# Side chains at the interface of a minibinder and a TerB family protein

A lone tryptophan sits in the binding site of our target, a TerB family tellurite resistance protein from Pectobacteriaceae. Nearby lie an acidic loop and a helix lined with small residues. An 88-residue minibinder meets this surface with its first and third helices.

Target sequence: MSDANLKYAALVGLLSSLDDNVVTDEEYELIKNRNINNDVEQEDIIELIVIPWFKEYSFDAKGKVMQSLELAINNSNLDDVFNQVDFVFNCEVLDKKNFLVRIKSALDKYI

Starting binder: LSPAEEAALSKDILRRGKAMLKQVEYLEDVAKGYGIPTGIFDELYAITAKLLDPAVPNAEKLEYLKRYRDVYRPILRYMFEMFAKLSQ

Here is the predicted structure of the unmutated complex.
Amino acid sequence: MSDANLKYAALVGLLSSLDDNVVTDEEYELIKNRNINNDVEQEDIIELIVIPWFKEYSFDAKGKVMQSLELAINNSNLDDVFNQVDFVFNCEVLDKKNFLVRIKSALDKYI
Amino acid sequence: LSPAEEAALSKDILRRGKAMLKQVEYLEDVAKGYGIPTGIFDELYAITAKLLDPAVPNAEKLEYLKRYRDVYRPILRYMFEMFAKLSQ
């Protein structure tokens, strides 16, 4: 097991809310017509799926997610994170860093 | 379903089963690193075995896909709550 797996595990757990094998049918219906690479639609996906998942976490678990997210945003290679999730999207997230930055901005409201 | 639709469904289920197995192996590695008991993954491994088994009909595999999701979501939340409590 690499230190990278442990370092980003909390973030991978949060991003798994968007995993093809985790998203419920109801959640998929909310986002199925949205393009993850469109700025407004990306923010909608974060608000509809990721935020409810984060809000269910305890204060301490939210802290671990935020720490993991900060480390990932400052990393030049995000494949260690993004390759661990089988995203429900039909396309690759083109700007992975910007996606994480937007997630962080959205999560800051709920700390 | 037509034969072509049935074959496409089988391919999709196989892809999903392989992805799920990789995900469960990743989570087990993380759990070991944080000292979380790995027996919690036993049902997930059992489900992936059914999805990868060519003798299991697609209709039955679709029910296993639903079961996987129902088991996996609580385990993810449990792991990260326990991780926060167990601090390294």
């Amino acid at each position: 097991m690499s230190d990278a797996n442990l370092k980003y595990a909390a973030l991978v757990g949060l991003l798994s809310s968007l995993d093809d094998n985790v998203v419920t049918d109801e959640e998929y219906e909310l986002i199925k017509n949205r393009n993850i690479n469109n700025d407004v639609e990306q923010e909608d996906i974060i608000e509809l799926i990721v935020i409810p998942w984060f809000k269910e976490y305890s204060f301490d678990a939210k802290g671990k997610v935020m720490q993991s997210l900060e480390l990932a945003i400052n990393n030049s290679n995000l494949d260690d994170v993004f390759n661990q999730v089988d995203f429900v999207f039909n396309c690759e997230v083109l700007d992975k860093k910007n996606f994480l930055v937007r997630i962080k901005s959205a999560l800051d409201k709920y700390i | 379903l037509s034969p072509a639709e049935e074959a496409a469904l089988s391919k999709d289920i196989l892809r999903r089963g392989k992805a799920m197995l990789k995900q469960v192996e990743y989570l087990e590695d993380v759990a070991k690193g944080y000292g979380i008991p790995t027996g919690i993954f036993d049902e997930l491994y059992a489900i992936t075995a059914k999805l990868l088994d060519p003798a299991v009909p697609n209709a039955e595999k679709l029910e296993y896909l639903k079961r996987y999701r129902d088991v996996y979501r609580p385990i993810l939340r449990y792991m990260f709550e326990m991780f926060a409590k167990l601090s390294q």

All structures and binding effects here are computed, not measured. Each candidate is made from the best design so far and compared with it, and a substitution is carried forward only where stated.

## Helix 3 across the acidic loop and the tryptophan

Scoring Y68->S suggests unchanged binding to the target. The tyrosine rests against target N21, whereas serine finds no lasting partner. Binder Y72 and R16 make new contacts with that asparagine, which may compensate.

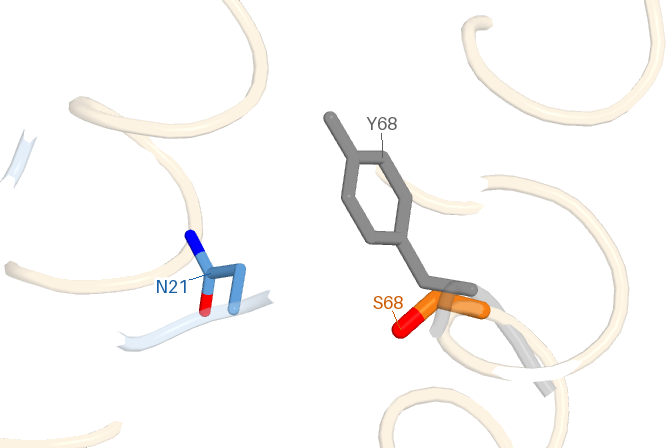
Y68->S beside target N21, with the old side chain gray, the new one orange and target residues blue. Here and below, any dashes link polar atoms that lie close in one sampled model; the description keeps to bonds found in a majority of the models.

Where G33->L/R77->Y is made, predicted affinity slips. Leucine settles against target L6, which glycine only grazes, while binder Y34 loses its packing there. At position 77, tyrosine keeps target W53 but exchanges E56 for Y57. Either substitution could be responsible.

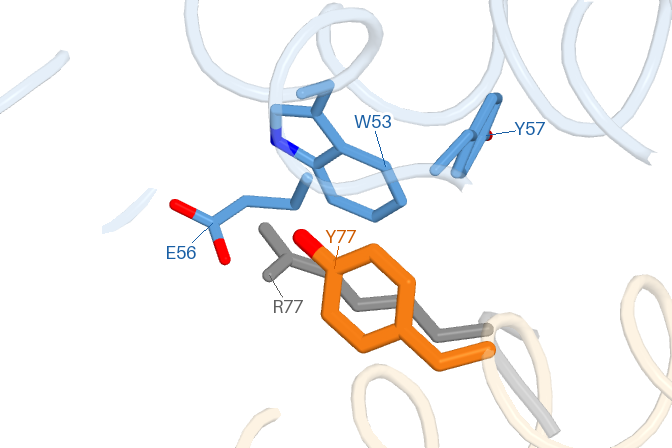
R77->Y with target W53, E56 and Y57.

Swap in R73->N and the design is expected to bind more weakly. Arginine forms a salt bridge with target E27, hydrogen-bonds to the backbone of V22, and lies against V22 and W53. The short, neutral asparagine hardly reaches the last two, so both length and charge probably matter.

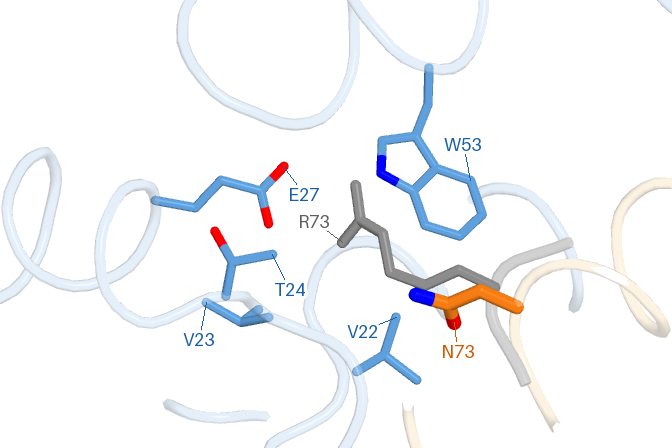
R73->N with target V22, E27 and W53.

Under Y72->F/R73->T, modelled binding is worse. Phenylalanine keeps the contact with target V22, but threonine retains only W53 of the arginine's partners. The previous candidate makes position 73 the likelier cause, although this pair does not isolate it.

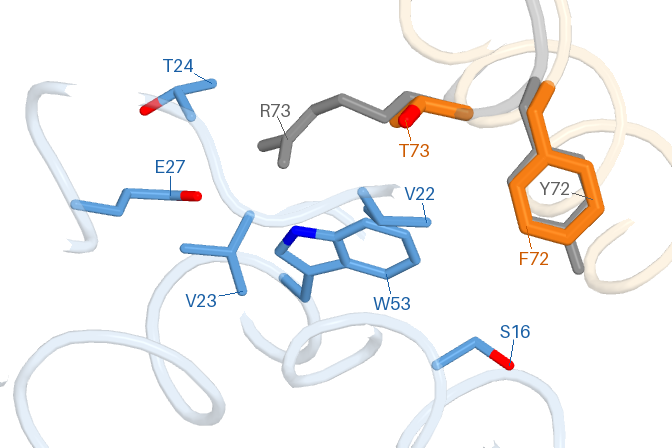
Y72->F/R73->T with target S16, V22, E27 and W53.

Between the best design so far and its R69->S variant, the better predicted binder is the former. This arginine lies along target V22 and T24, hydrogen-bonds to the V23 backbone and pairs with D25. Serine offers a hydrogen bond to the backbone of target N21, apparently too little in exchange.

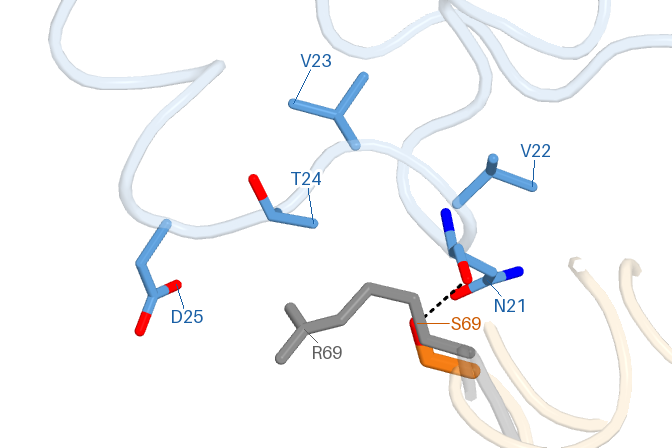
R69->S along target residues N21 to D25.

## Helix 1 at the acidic loop

Evaluating R16->I points to poorer predicted binding. Arginine engages both the charge and the backbone of target D20 and hydrogen-bonds to N21, while isoleucine holds on to neither residue. Binder R15 also loses its salt bridges to target D20 and D86, suggesting that one arginine helps position its neighbor.

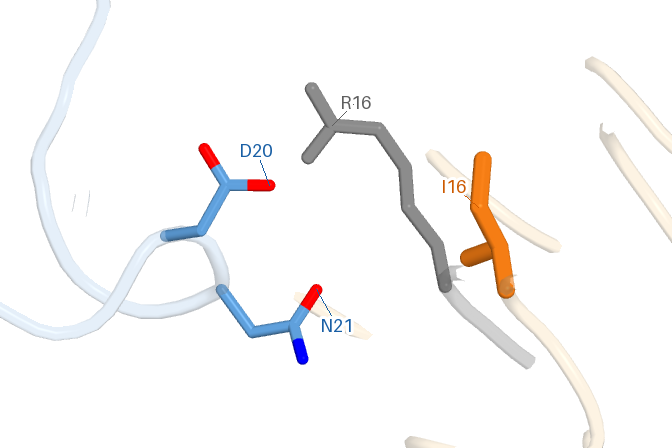
R16->I with target D20 and N21.

## Around target Y57 and N21

With E81->S, computed affinity climbs. Glutamate hydrogen-bonds to the side chain and backbone of target S58. Serine instead lies against target Y57 and makes a backbone-to-backbone hydrogen bond with S58, while binder F80 also gains contact with Y57. The smaller residue may let the helix settle differently. This substitution is carried forward.

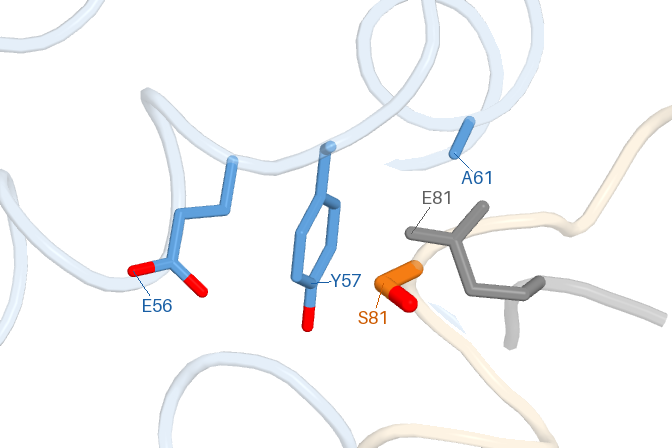
E81->S near target E56, Y57 and A61, with the old binder laid onto the new pose.

Introduce R77->P and the model gives a weaker binder. Arginine's contact with target W53 and its salt bridge to E56 give way to a contact with Y57. Proline also lacks the backbone NH that a helix uses for hydrogen bonding, so it may distort helix 3.

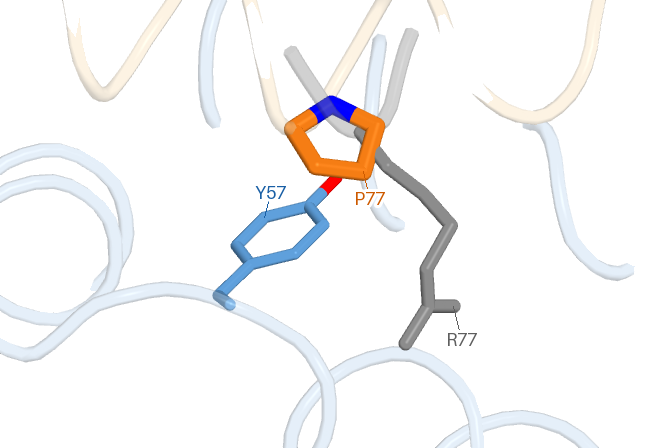
R77->P beside target Y57, with the old binder laid onto the new pose.

Under M20->L, predicted binding is unaffected. Methionine leans on target N21 and leucine only brushes it, which suggests that this contact contributes little.

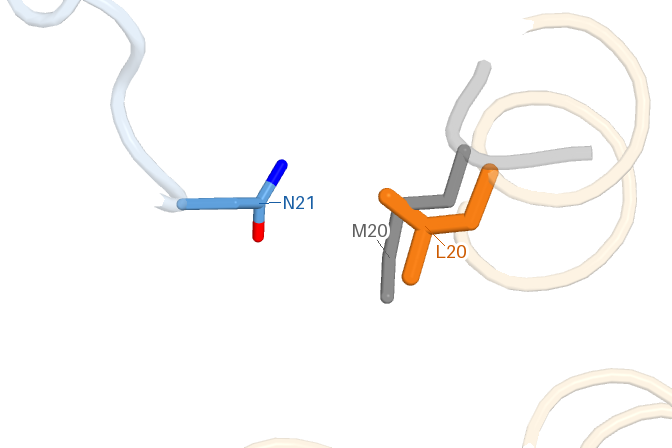
M20->L beside target N21.

Of the best design so far and its F80->V variant, the variant is expected to bind better. Phenylalanine spans target A9, A10, G13 and Y57, whereas valine touches only Y57. Elsewhere, binder R77 gains a hydrogen bond to the backbone of target W53, and binder R15 regains its salt bridge to target D20. Perhaps the ring is too bulky for the surrounding contacts to form well. Valine stays in the design.

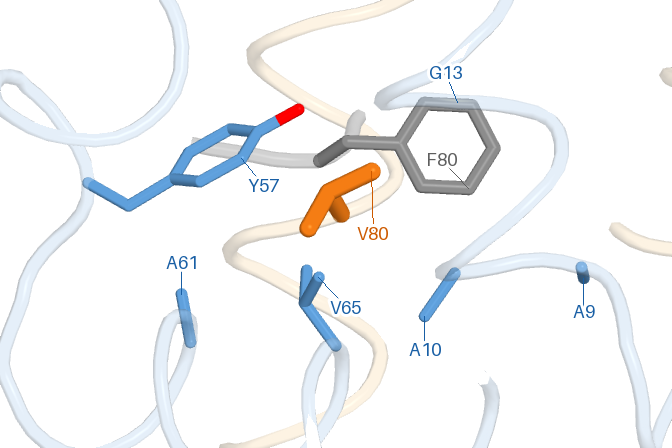
F80->V with target A9, A10, G13 and Y57.

Scoring R77->H/S81->E suggests better binding. Histidine keeps target Y57 but gives up the arginine's contacts with W53 and its salt bridge to E56. Glutamate, the starting residue at position 81, restores the hydrogen bonds to target S58, where serine by now only grazes A61. The preference at 81 may depend on its neighbors, but neither substitution can be credited alone. Both are carried forward.

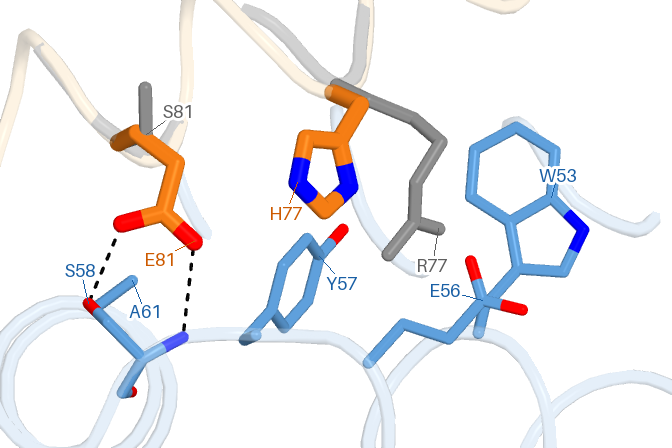
R77->H/S81->E with target W53, E56, Y57 and S58.

## The tip of helix 3 and the middle of helix 1

Where F83->G is made, modelled affinity is preserved. The ring's contacts with target A9, A10 and K64 disappear, and binder A84 picks up the contact with that lysine. A large side chain can sit in an interface and seemingly add little.

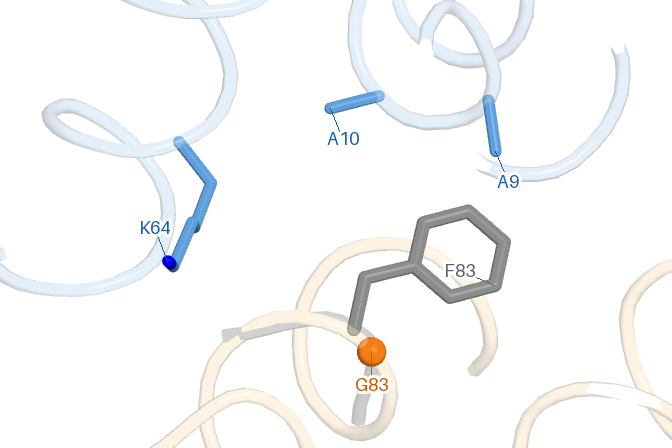
F83->G with target A9, A10 and K64.

Swap in A84->E and the result is a far weaker predicted binder. Alanine fits against target D60 and A61. Glutamate brings its negative charge close to that aspartate, and repulsion in a confined space is the likely cost.

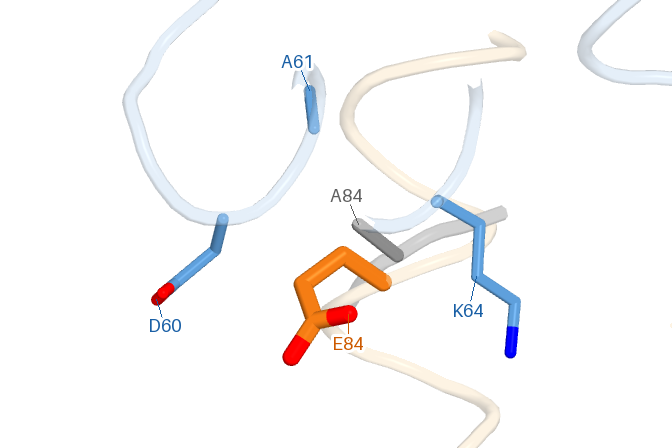
A84->E with target D60, A61 and K64.

Under M20->Q, computed binding holds steady. Glutamine keeps the contact with target N21 and adds a hydrogen bond, but binder R16 loses its own bond to that residue. The exchange may simply cancel out.

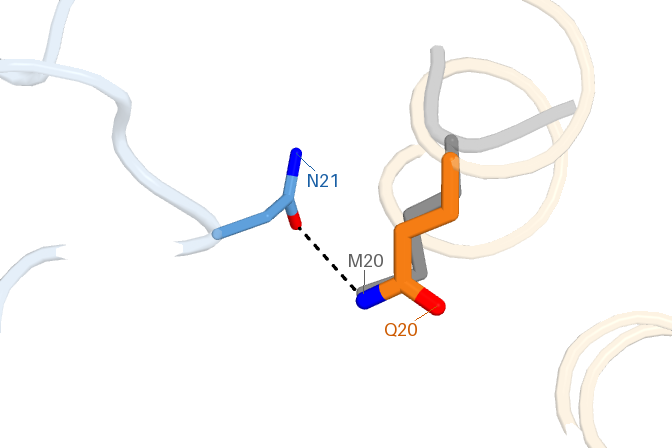
M20->Q beside target N21.

Compare the best design so far with its L86->A variant, and neither is predicted to bind better. This fits a position where neither side chain makes lasting contact with the target.

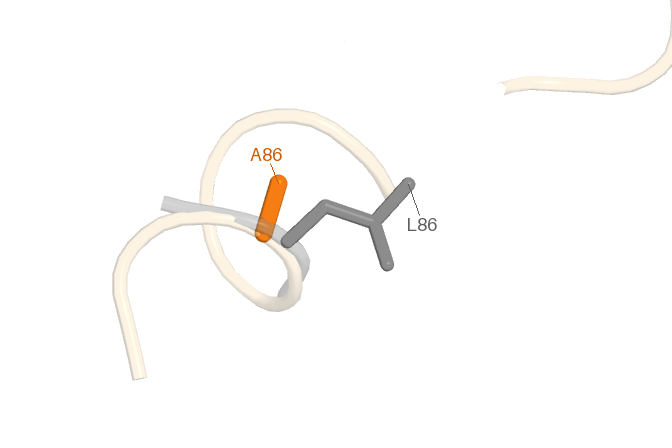
L86->A, with no target residue close enough to be drawn.

## Facing target V22 and the stretch from N83 to D86

Modelling Y72->I suggests better binding. Tyrosine rests on target V22, which isoleucine scarcely reaches. Nearby, binder R69 shifts its packing from target T24 to N21, and binder R73 stops packing against target V22. These contacts do not explain the gain. Isoleucine is carried forward.

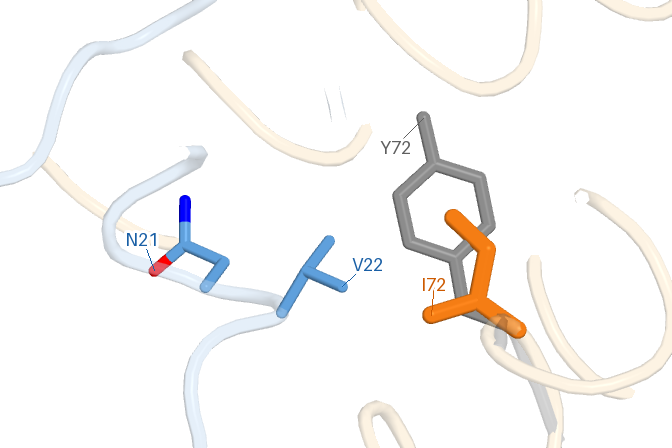
Y72->I with target N21 and V22.

With A19->V, expected affinity stays about the same. Both side chains touch target D86. Binder R15 loses its salt bridge to target D20, and binder R16 its bond to that residue's backbone, at no evident cost.

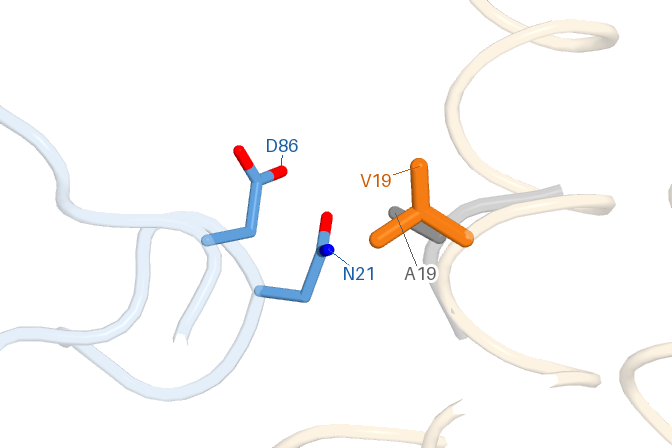
A19->V with target N21 and D86.

Put in K22->Q/Q23->W and the design is predicted to bind far more weakly. The lysine's hydrogen bond to the backbone of target N83 goes, as does the bond from binder Q23 to target D19. Tryptophan lies against target V12 and Q84, while binder A19 and V30 lose their packing. Its bulk may displace helix 1, but the two substitutions cannot be separated.

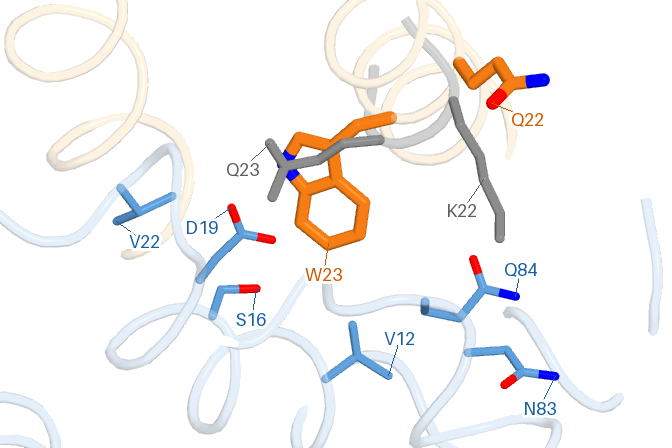
K22->Q/Q23->W with target V12, D19, N83 and Q84.

## The whole interface

The best design overall carries Y72->I/R77->H/F80->V, with position 81 back at glutamate. It is predicted to bind far better than the starting binder, and its interface is modelled with confidence.

Final binder: LSPAEEAALSKDILRRGKAMLKQVEYLEDVAKGYGIPTGIFDELYAITAKLLDPAVPNAEKLEYLKRYRDVIRPILHYMVEMFAKLSQ

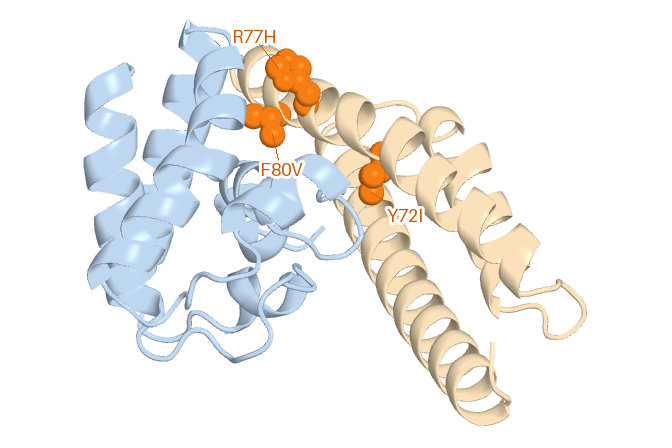
The final complex, with the target pale blue, the binder pale orange and the side chains that differ from the start as orange spheres.

Against this target, the predictions favor long, positively charged side chains along the acidic loop and the helix that follows it. Binder R16, R69 and R73 pair with target D20, D25 and E27 respectively, and each also hydrogen-bonds to the loop's backbone. Every replacement tried for them lowers predicted binding.

Elsewhere on helix 3, the predictions favor compact aliphatic residues over the starting aromatic rings: isoleucine at 72 and valine at 80. They also favor binder H77 and E81 as a pair, facing target Y57 and S58. Binder positions 19, 20, 68, 83 and 86 tolerate the substitutions tried.

The predictions argue against proline at 77, against G33->L/R77->Y, and most strongly against K22->Q/Q23->W and A84->E. They favor keeping the hydrogen-bonding binder residues K22 and Q23, and a small, uncharged side chain opposite target D60.